Side-chain substitutions in a nanobody directed at a CHY-type domain protein

The nanobody covered a surface of helices and loops on a CHY-type domain-containing protein from Salimicrobium. A glutamate-rich stretch lay beside a patch of aromatic and aliphatic side chains. Structures and effects on binding were all computed, and none was measured.

Target sequence: MDIHGIRLDDKTRCRHYHNYEDVVAIKFYCCGEYYACIKCHEEMTEHEVEVWPSERQGESGIYCGNCRKEMAVEVYKEQTECPYCAHPFNAGCRFHFPYYFE

Starting nanobody: QVQLVESGGGLVQAGGSLRLSCAASRRRRRINLDAWFRQAPGKEREFVAKIDYKGGETTYGDSVKGRFTISRDNAEYLVYLQMDSLKPEDTAVYYCAAGILSLSTENPEAFLYWGQGTQVTVSS

Co-folded model of the target and the binder:
Amino acid sequence: MDIHGIRLDDKTRCRHYHNYEDVVAIKFYCCGEYYACIKCHEEMTEHEVEVWPSERQGESGIYCGNCRKEMAVEVYKEQTECPYCAHPFNAGCRFHFPYYFE
Amino acid sequence: QVQLVESGGGLVQAGGSLRLSCAASRRRRRINLDAWFRQAPGKEREFVAKIDYKGGETTYGDSVKGRFTISRDNAEYLVYLQMDSLKPEDTAVYYCAAGILSLSTENPEAFLYWGQGTQVTVSS
């Protein structure tokens, strides 16, 4: 699986967000590619961002870098930790949801 | 790498005016230079003004309404904060902030890019 990002570690943390909890990579609806964060996508691409429409959020679009499993967008939005490995997710990420999801 | 740079801060007497400017180090069409925040010593960062990228609608914090005006020069990718009738309580470090999409929030955590700040000091 190809996860894109600037200075990625083995848990998909990038240079922009590198705390213990920053293990989530997002499949961007505009291109279908995984990036570690919105800033990575902005810095690495030239196309416009498009968000996941509400009716498509049952599809896989979230990757946990700790256990290397994918989950549906809608599953992720309701979690404070990975449902597979229990690794905590960064609680502040919800303020960035409008950049990813309708 | 996008960096925001504020300018125009300084020392001014109460009742005076200052105009702050904010520019991005790189011109990116997707980056919306759209908000000002401020932080006084020992206080939390406070919303000052926001201008919506698409419609040009402006929003102000209660403490600055009627005295401050946010504006944007789309051709030059600049945002300004005109500060009139300044009070000692306006003394703070002023920050510009930007996102990629227009946001309808005043929450600082939603903004992706921040400047390093410019000091404004209003003497009595």

Numbering ran sequentially along each chain, without an antibody scheme. Initially, CDR1 arginines 28 and 30 formed salt bridges with target Glu42, while CDR3 lay against target Ile38, Lys39, Glu42, Phe95, His96 and Tyr99. All substitutions were in the nanobody. Each candidate was built from and compared with the reference, the best design up to that point.

With p.Asn107Met in CDR3, predicted binding was essentially unchanged. Methionine rested on target Phe95, as asparagine had. The pose shifted, adding contacts with target Glu43, Pro98 and Tyr99 but costing both CDR1 arginines their hydrogen bonds to the target Glu42 backbone. The starting design remained the reference.

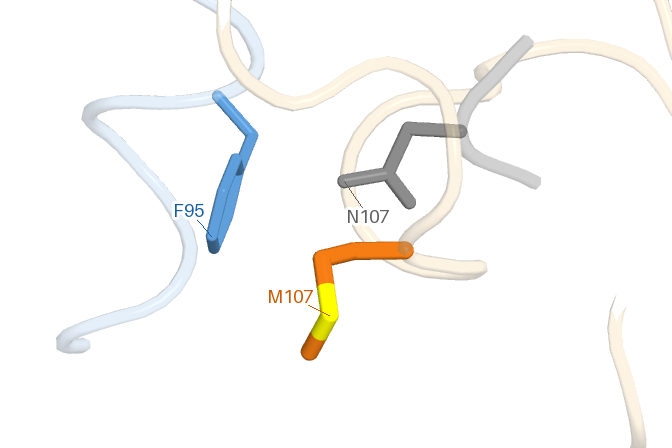
The p.Asn107Met site beside target Phe95, with the old side chain gray, the new one orange and target residues blue. Each close-up shows one of several predicted models, with close polar atoms joined by dashes; only those that persist from model to model count as bonds in the text.

The CDR1 pair p.Arg28Lys and p.Arg30Phe underperformed in silico and was dropped. The arginines had paired with target Glu42 and donated hydrogen bonds to the target backbone. Lysine offers fewer donors and phenylalanine none, a plausible cause, although the candidate could not be docked with confidence.

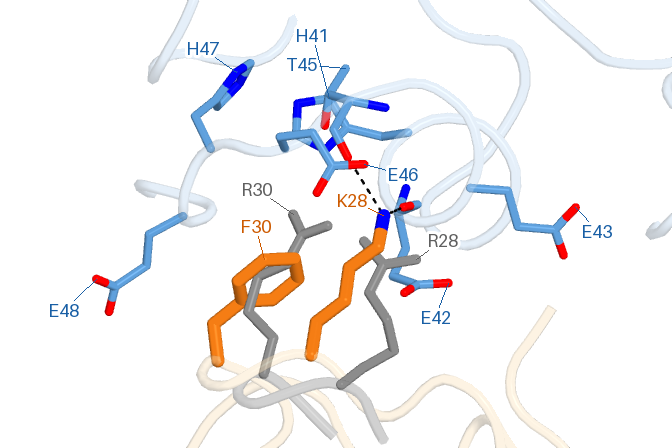
Substitutions p.Arg28Lys and p.Arg30Phe along target residues His41 to Glu43 and Thr45 to Glu48.

Together, p.Gly99Leu and p.Leu101Arg in CDR3 were predicted to stabilize the complex. Nanobody position 99 only grazed target Tyr99 before and after, and Arg101 gave up leucine's packing on that ring without finding a steady partner. The contacts did not explain the gain. This candidate became the reference.

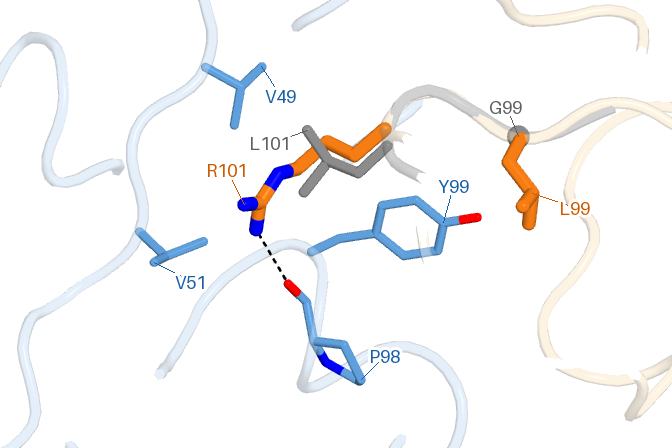
Substitutions p.Gly99Leu and p.Leu101Arg with target Val49, Val51, Pro98 and Tyr99.

Computed binding went up with p.Ala110Val in CDR3, which was carried forward. Valine kept alanine's backbone hydrogen bond to target Tyr99 and added side-chain packing against it, probably covering more of the ring. Nanobody Arg101 now also lay against target Val51 and Tyr99, although Leu112 lost its packing on target Lys39.

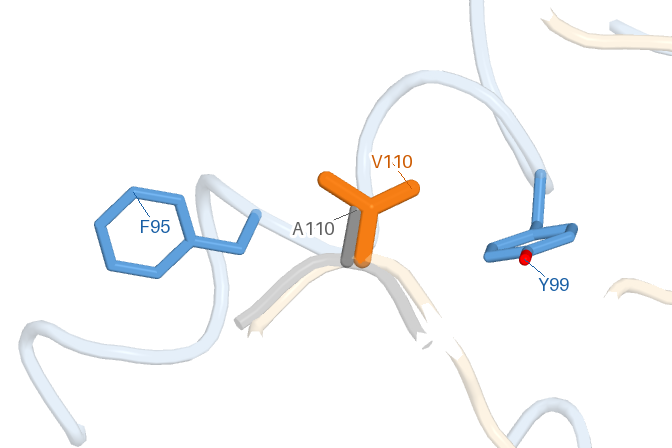
The p.Ala110Val site with target Phe95 and Tyr99.

Combining p.Val110Met and p.Leu112Ser in CDR3 greatly reduced predicted binding, and neither was kept. No reliable pose emerged. Leu112 had nestled among target Ile38, His96 and Tyr99, a space that small, polar serine would probably fill poorly. The longer methionine might also have disturbed the fit at target Tyr99.

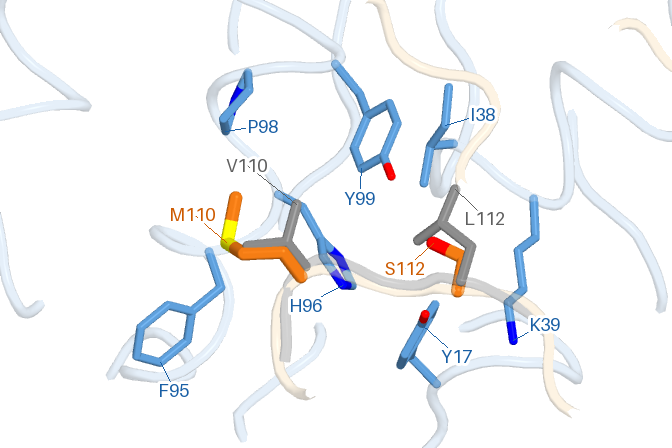
Substitutions p.Val110Met and p.Leu112Ser, laid onto the reference pose, near target Ile38, Lys39, Phe95, His96 and Tyr99.

The candidate carrying p.Arg28His in CDR1 and p.Arg101Glu in CDR3 was far inferior by the score and was discarded. His28 made no lasting contact where arginine had bridged target Glu42 and Glu46. Glu101 exchanged contacts with target Val51, Pro98 and Tyr99 for one with Val49, and brought negative charge near target Glu42 and Glu48. Lost attraction and new repulsion could both have contributed.

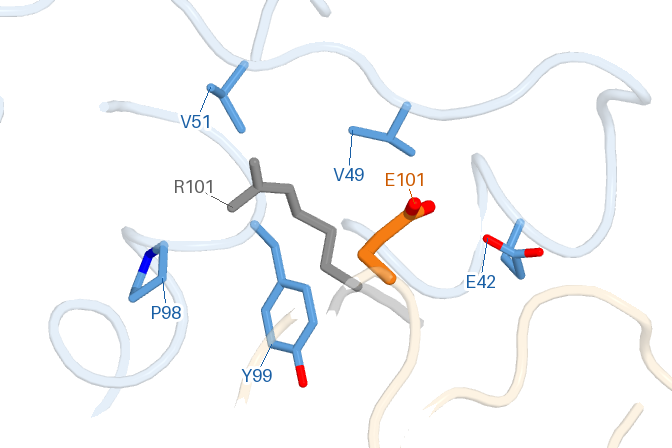
The p.Arg101Glu site with target Glu42, Val49, Val51, Pro98 and Tyr99.

In CDR3, p.Leu99Lys with p.Val110Ile was predicted to destabilize the complex strongly, so the reference stood. Lys99, like leucine, scarcely reached the target. Ile110 retained valine's contacts with target Tyr99 and added one with Phe95. These contacts offered no explanation for the decline.

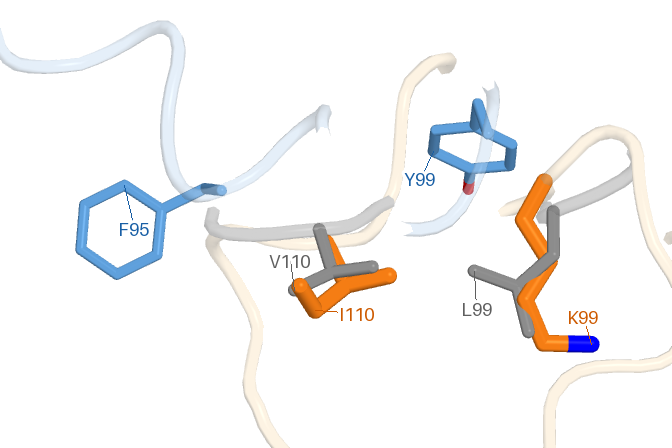
Substitutions p.Leu99Lys and p.Val110Ile with target Phe95 and Tyr99.

Computed binding went down with p.Arg29Tyr in CDR1 and p.Ile100Met in CDR3, and both were set aside. Tyr29 rested against target Glu48 in place of a salt bridge. Met100 still touched target Glu42 and Tyr99 but no longer Ile38, suggesting that an unbranched chain filled this site less well. The two effects were not separated.

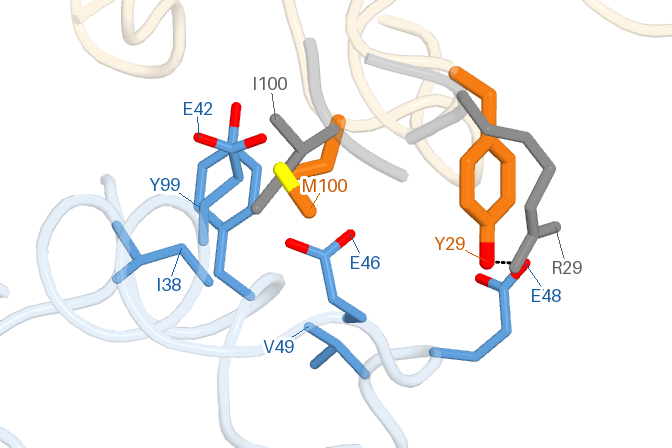
Substitutions p.Arg29Tyr and p.Ile100Met with target Ile38, Glu42, Glu46, Glu48, Val49 and Tyr99.

The CDR3 combination of p.Ile100Leu and p.Glu109Phe outperformed the reference in silico and replaced it. Leu100 preserved packing on target Ile38, Glu42 and Tyr99. Phe109 met target Phe95, as glutamate had, but an aromatic ring plausibly suited that nonpolar neighbor better and removed a negative charge near an acidic target. Neither substitution was tested alone. The salt bridge from nanobody Arg29 to target Glu48 disappeared, so it seemed dispensable.

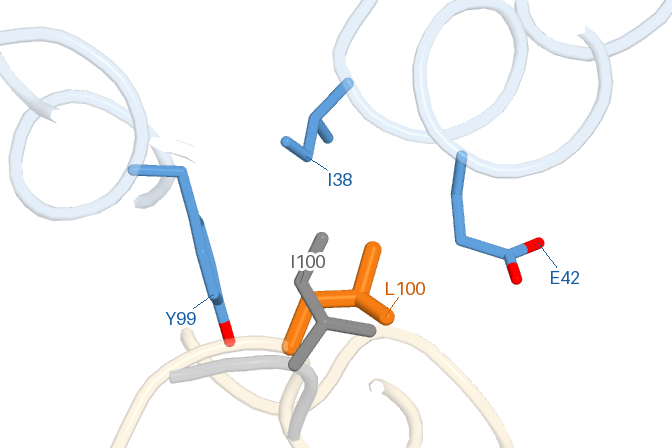
The p.Ile100Leu site with target Ile38, Glu42 and Tyr99.

On its own, p.Phe111Val in CDR3 sharply reduced predicted binding and was not retained. Phe111 had only brushed target Tyr99, yet the candidate had no dependable pose. Direct contacts did not account for this; the ring may have supported the shape of the loop.

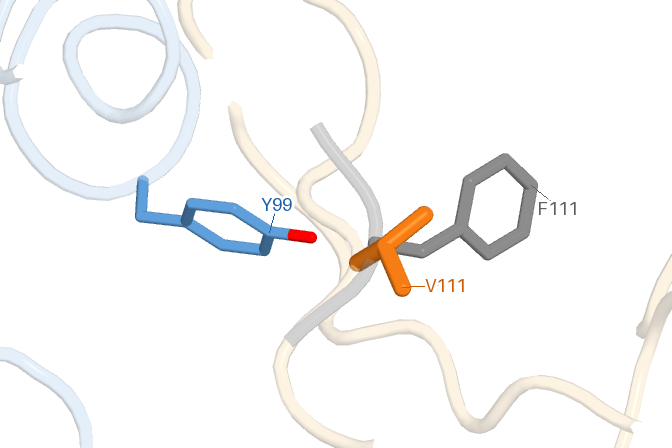
Substitution p.Phe111Val, laid onto the reference pose, near target Tyr99.

The CDR1 substitutions p.Arg28Pro and p.Arg30His underperformed by a wide margin in silico and were rejected. Pro28 had no steady target contact. His30 lay against target Glu42, His47 and Glu48 but reproduced none of arginine's polar bonds. Both positions thus lost their salt bridges to target Glu42 and Glu46, suggesting that packing could not replace charge pairing and hydrogen bonding here.

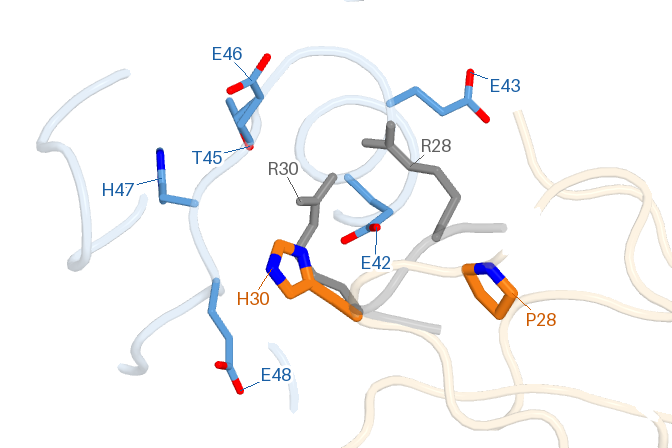
Substitutions p.Arg28Pro and p.Arg30His with target Glu42, Glu43 and Thr45 to Glu48.

Introducing p.Leu100Phe and p.Tyr113Gln into CDR3 was predicted to destabilize the complex severely, and neither was adopted. The binding mode became uncertain. Phenylalanine may have been too bulky for leucine's place among target Ile38, Glu42 and Tyr99, while glutamine lacked the ring that had rested on target Lys39.

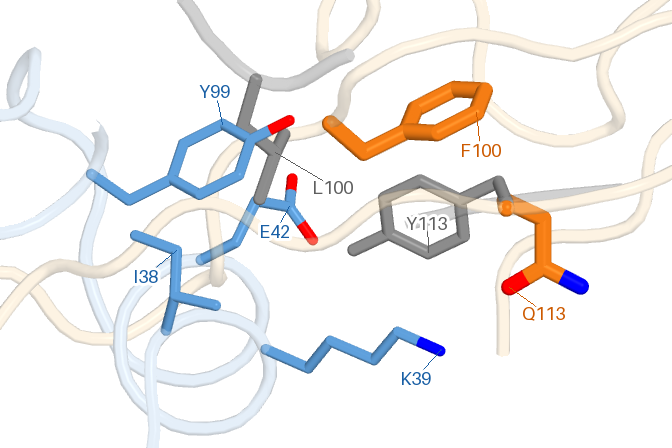
Substitutions p.Leu100Phe and p.Tyr113Gln, laid onto the reference pose, with target Ile38, Lys39, Glu42 and Tyr99.

With p.Leu99Ile and p.Phe109Leu in CDR3, the candidate was inferior by the score, leaving the reference in place. Ile99 made fuller contact with target Tyr99, and Leu109 still reached target Phe95. However, nanobody Leu100 lost target Glu42 and Arg101 lost target Val51. That rearrangement or the missing ring at position 109 might have been responsible.

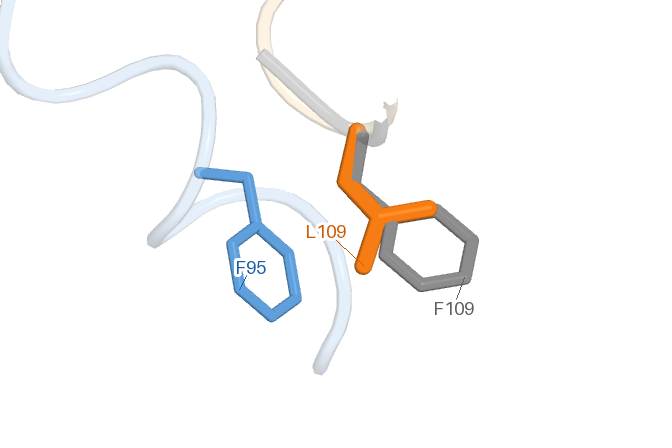
The p.Phe109Leu site beside target Phe95.

Computed binding fell steeply with p.Arg101Tyr alone in CDR3, so arginine stayed. Tyrosine packed against target Ile38, Val49 and Tyr99 but lost the contact with Val51 and the hydrogen bond to the Pro98 backbone. Nanobody Arg30 also lost contacts with target Glu46 and Glu48. Arginine's reach and charge apparently suited this site better than an aromatic ring.

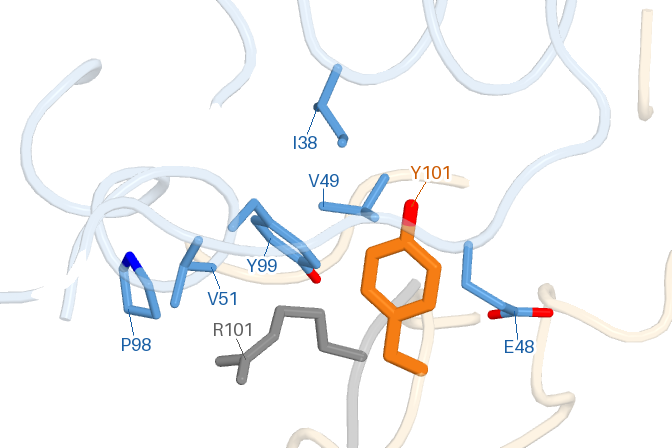
The p.Arg101Tyr site with target Ile38, Glu48, Val49, Val51, Pro98 and Tyr99.

Predicted binding was much reduced by p.Leu100Val with p.Leu103Lys in CDR3, and the pair was dropped. The candidate could not be placed reliably. Both leucines had bordered target Tyr99, with Leu103 also covering target Pro98. Shortening one and charging the other probably weakened this hydrophobic enclosure.

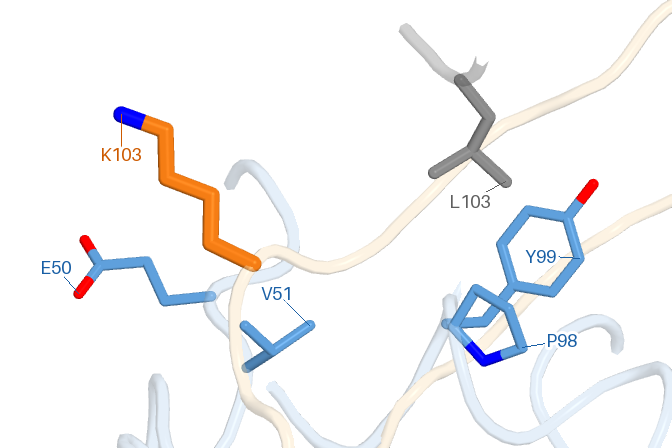
The p.Leu103Lys site, laid onto the reference pose, with target Glu50, Val51, Pro98 and Tyr99.

Pairing p.Arg101Tyr with p.Phe109Tyr in CDR3 gave a candidate far inferior by the score, which was not kept. Tyr101 touched only target Val49, losing all of arginine's partners. Tyr109 stayed on target Phe95 and gained a backbone hydrogen bond to target His96. Because p.Arg101Tyr alone had caused a large decline, the added hydroxyl at position 109 could not be judged.

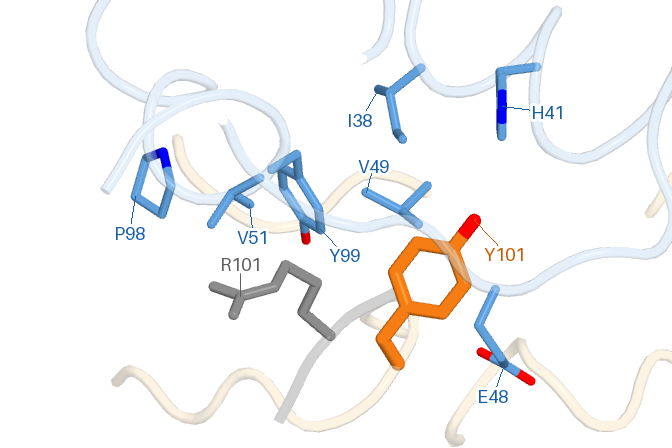
The p.Arg101Tyr site with target Ile38, His41, Glu48, Val49, Val51, Pro98 and Tyr99.

Together, p.Phe109Leu and p.Tyr113Gln in CDR3 underperformed heavily in silico, and the reference was retained. Rings that had lain on target Phe95 and Lys39 were removed, and no credible pose remained. Each substitution had appeared in another unfavorable pair, consistent with a preference for aromatics, but neither was isolated.

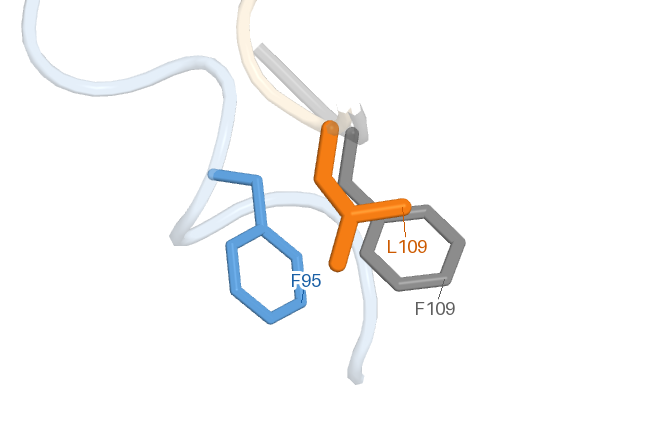
The p.Phe109Leu site with target Phe95.

Computed binding dropped sharply with p.Ile31Asn in CDR1 and p.Arg101Lys in CDR3, and both were discarded. Asn31 hydrogen-bonded to target Glu48 instead of packing on Glu42, and nanobody Arg28 and Arg30 lost bonds to that same Glu42. Lys101 kept target Tyr99 but lost Val51 and Pro98. Positive charge alone may therefore have been insufficient at position 101, although the disturbance in CDR1 could equally explain the result.

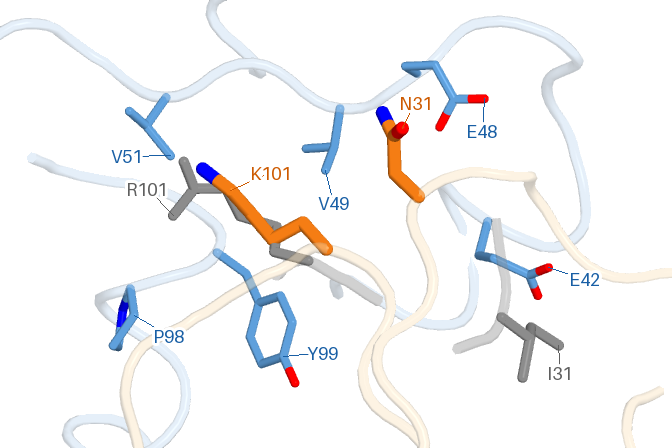
Substitutions p.Ile31Asn and p.Arg101Lys with target Glu42, Glu48, Val49, Val51, Pro98 and Tyr99.

The best design overall carried p.Gly99Leu, p.Ile100Leu, p.Leu101Arg, p.Glu109Phe and p.Ala110Val, all in CDR3. Its predicted binding was far better than that of the starting nanobody, and its interface was modelled with confidence.

Final nanobody: QVQLVESGGGLVQAGGSLRLSCAASRRRRRINLDAWFRQAPGKEREFVAKIDYKGGETTYGDSVKGRFTISRDNAEYLVYLQMDSLKPEDTAVYYCAALLRSLSTENPFVFLYWGQGTQVTVSS

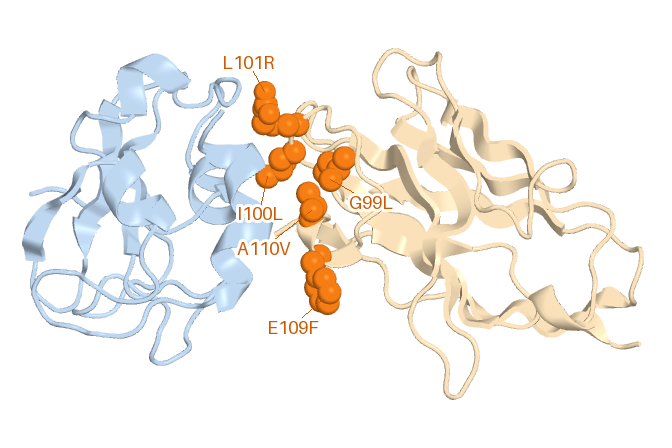
The whole final complex, with the target pale blue, the nanobody pale orange and side chains that differ from the start as orange spheres.

Overall, the predictions favored a binder that met the acidic stretch with arginines and the neighboring patch with closely fitted nonpolar side chains. Nanobody Arg28 and Arg30 paired with target Glu42 and Glu46 and bonded to the nearby backbone, with Ile31 packed alongside. Target Tyr99 was surrounded by nanobody Leu100, Leu103, Val110 and Leu112, together with Arg101, which also reached target Val51 and the Pro98 backbone. Aromatic rings at nanobody positions 109 and 113 covered target Phe95 and Lys39, and Phe111 mattered despite making little contact.

The predictions disfavored replacing the arginines at 28, 30 and 101, placing negative charge near the target glutamates, shrinking Phe111, and putting polar or differently sized side chains in place of the leucines around target Tyr99. Much of this evidence came from paired substitutions, so the clearest individual preferences were valine over alanine at 110, phenylalanine over valine at 111, and arginine over tyrosine at 101.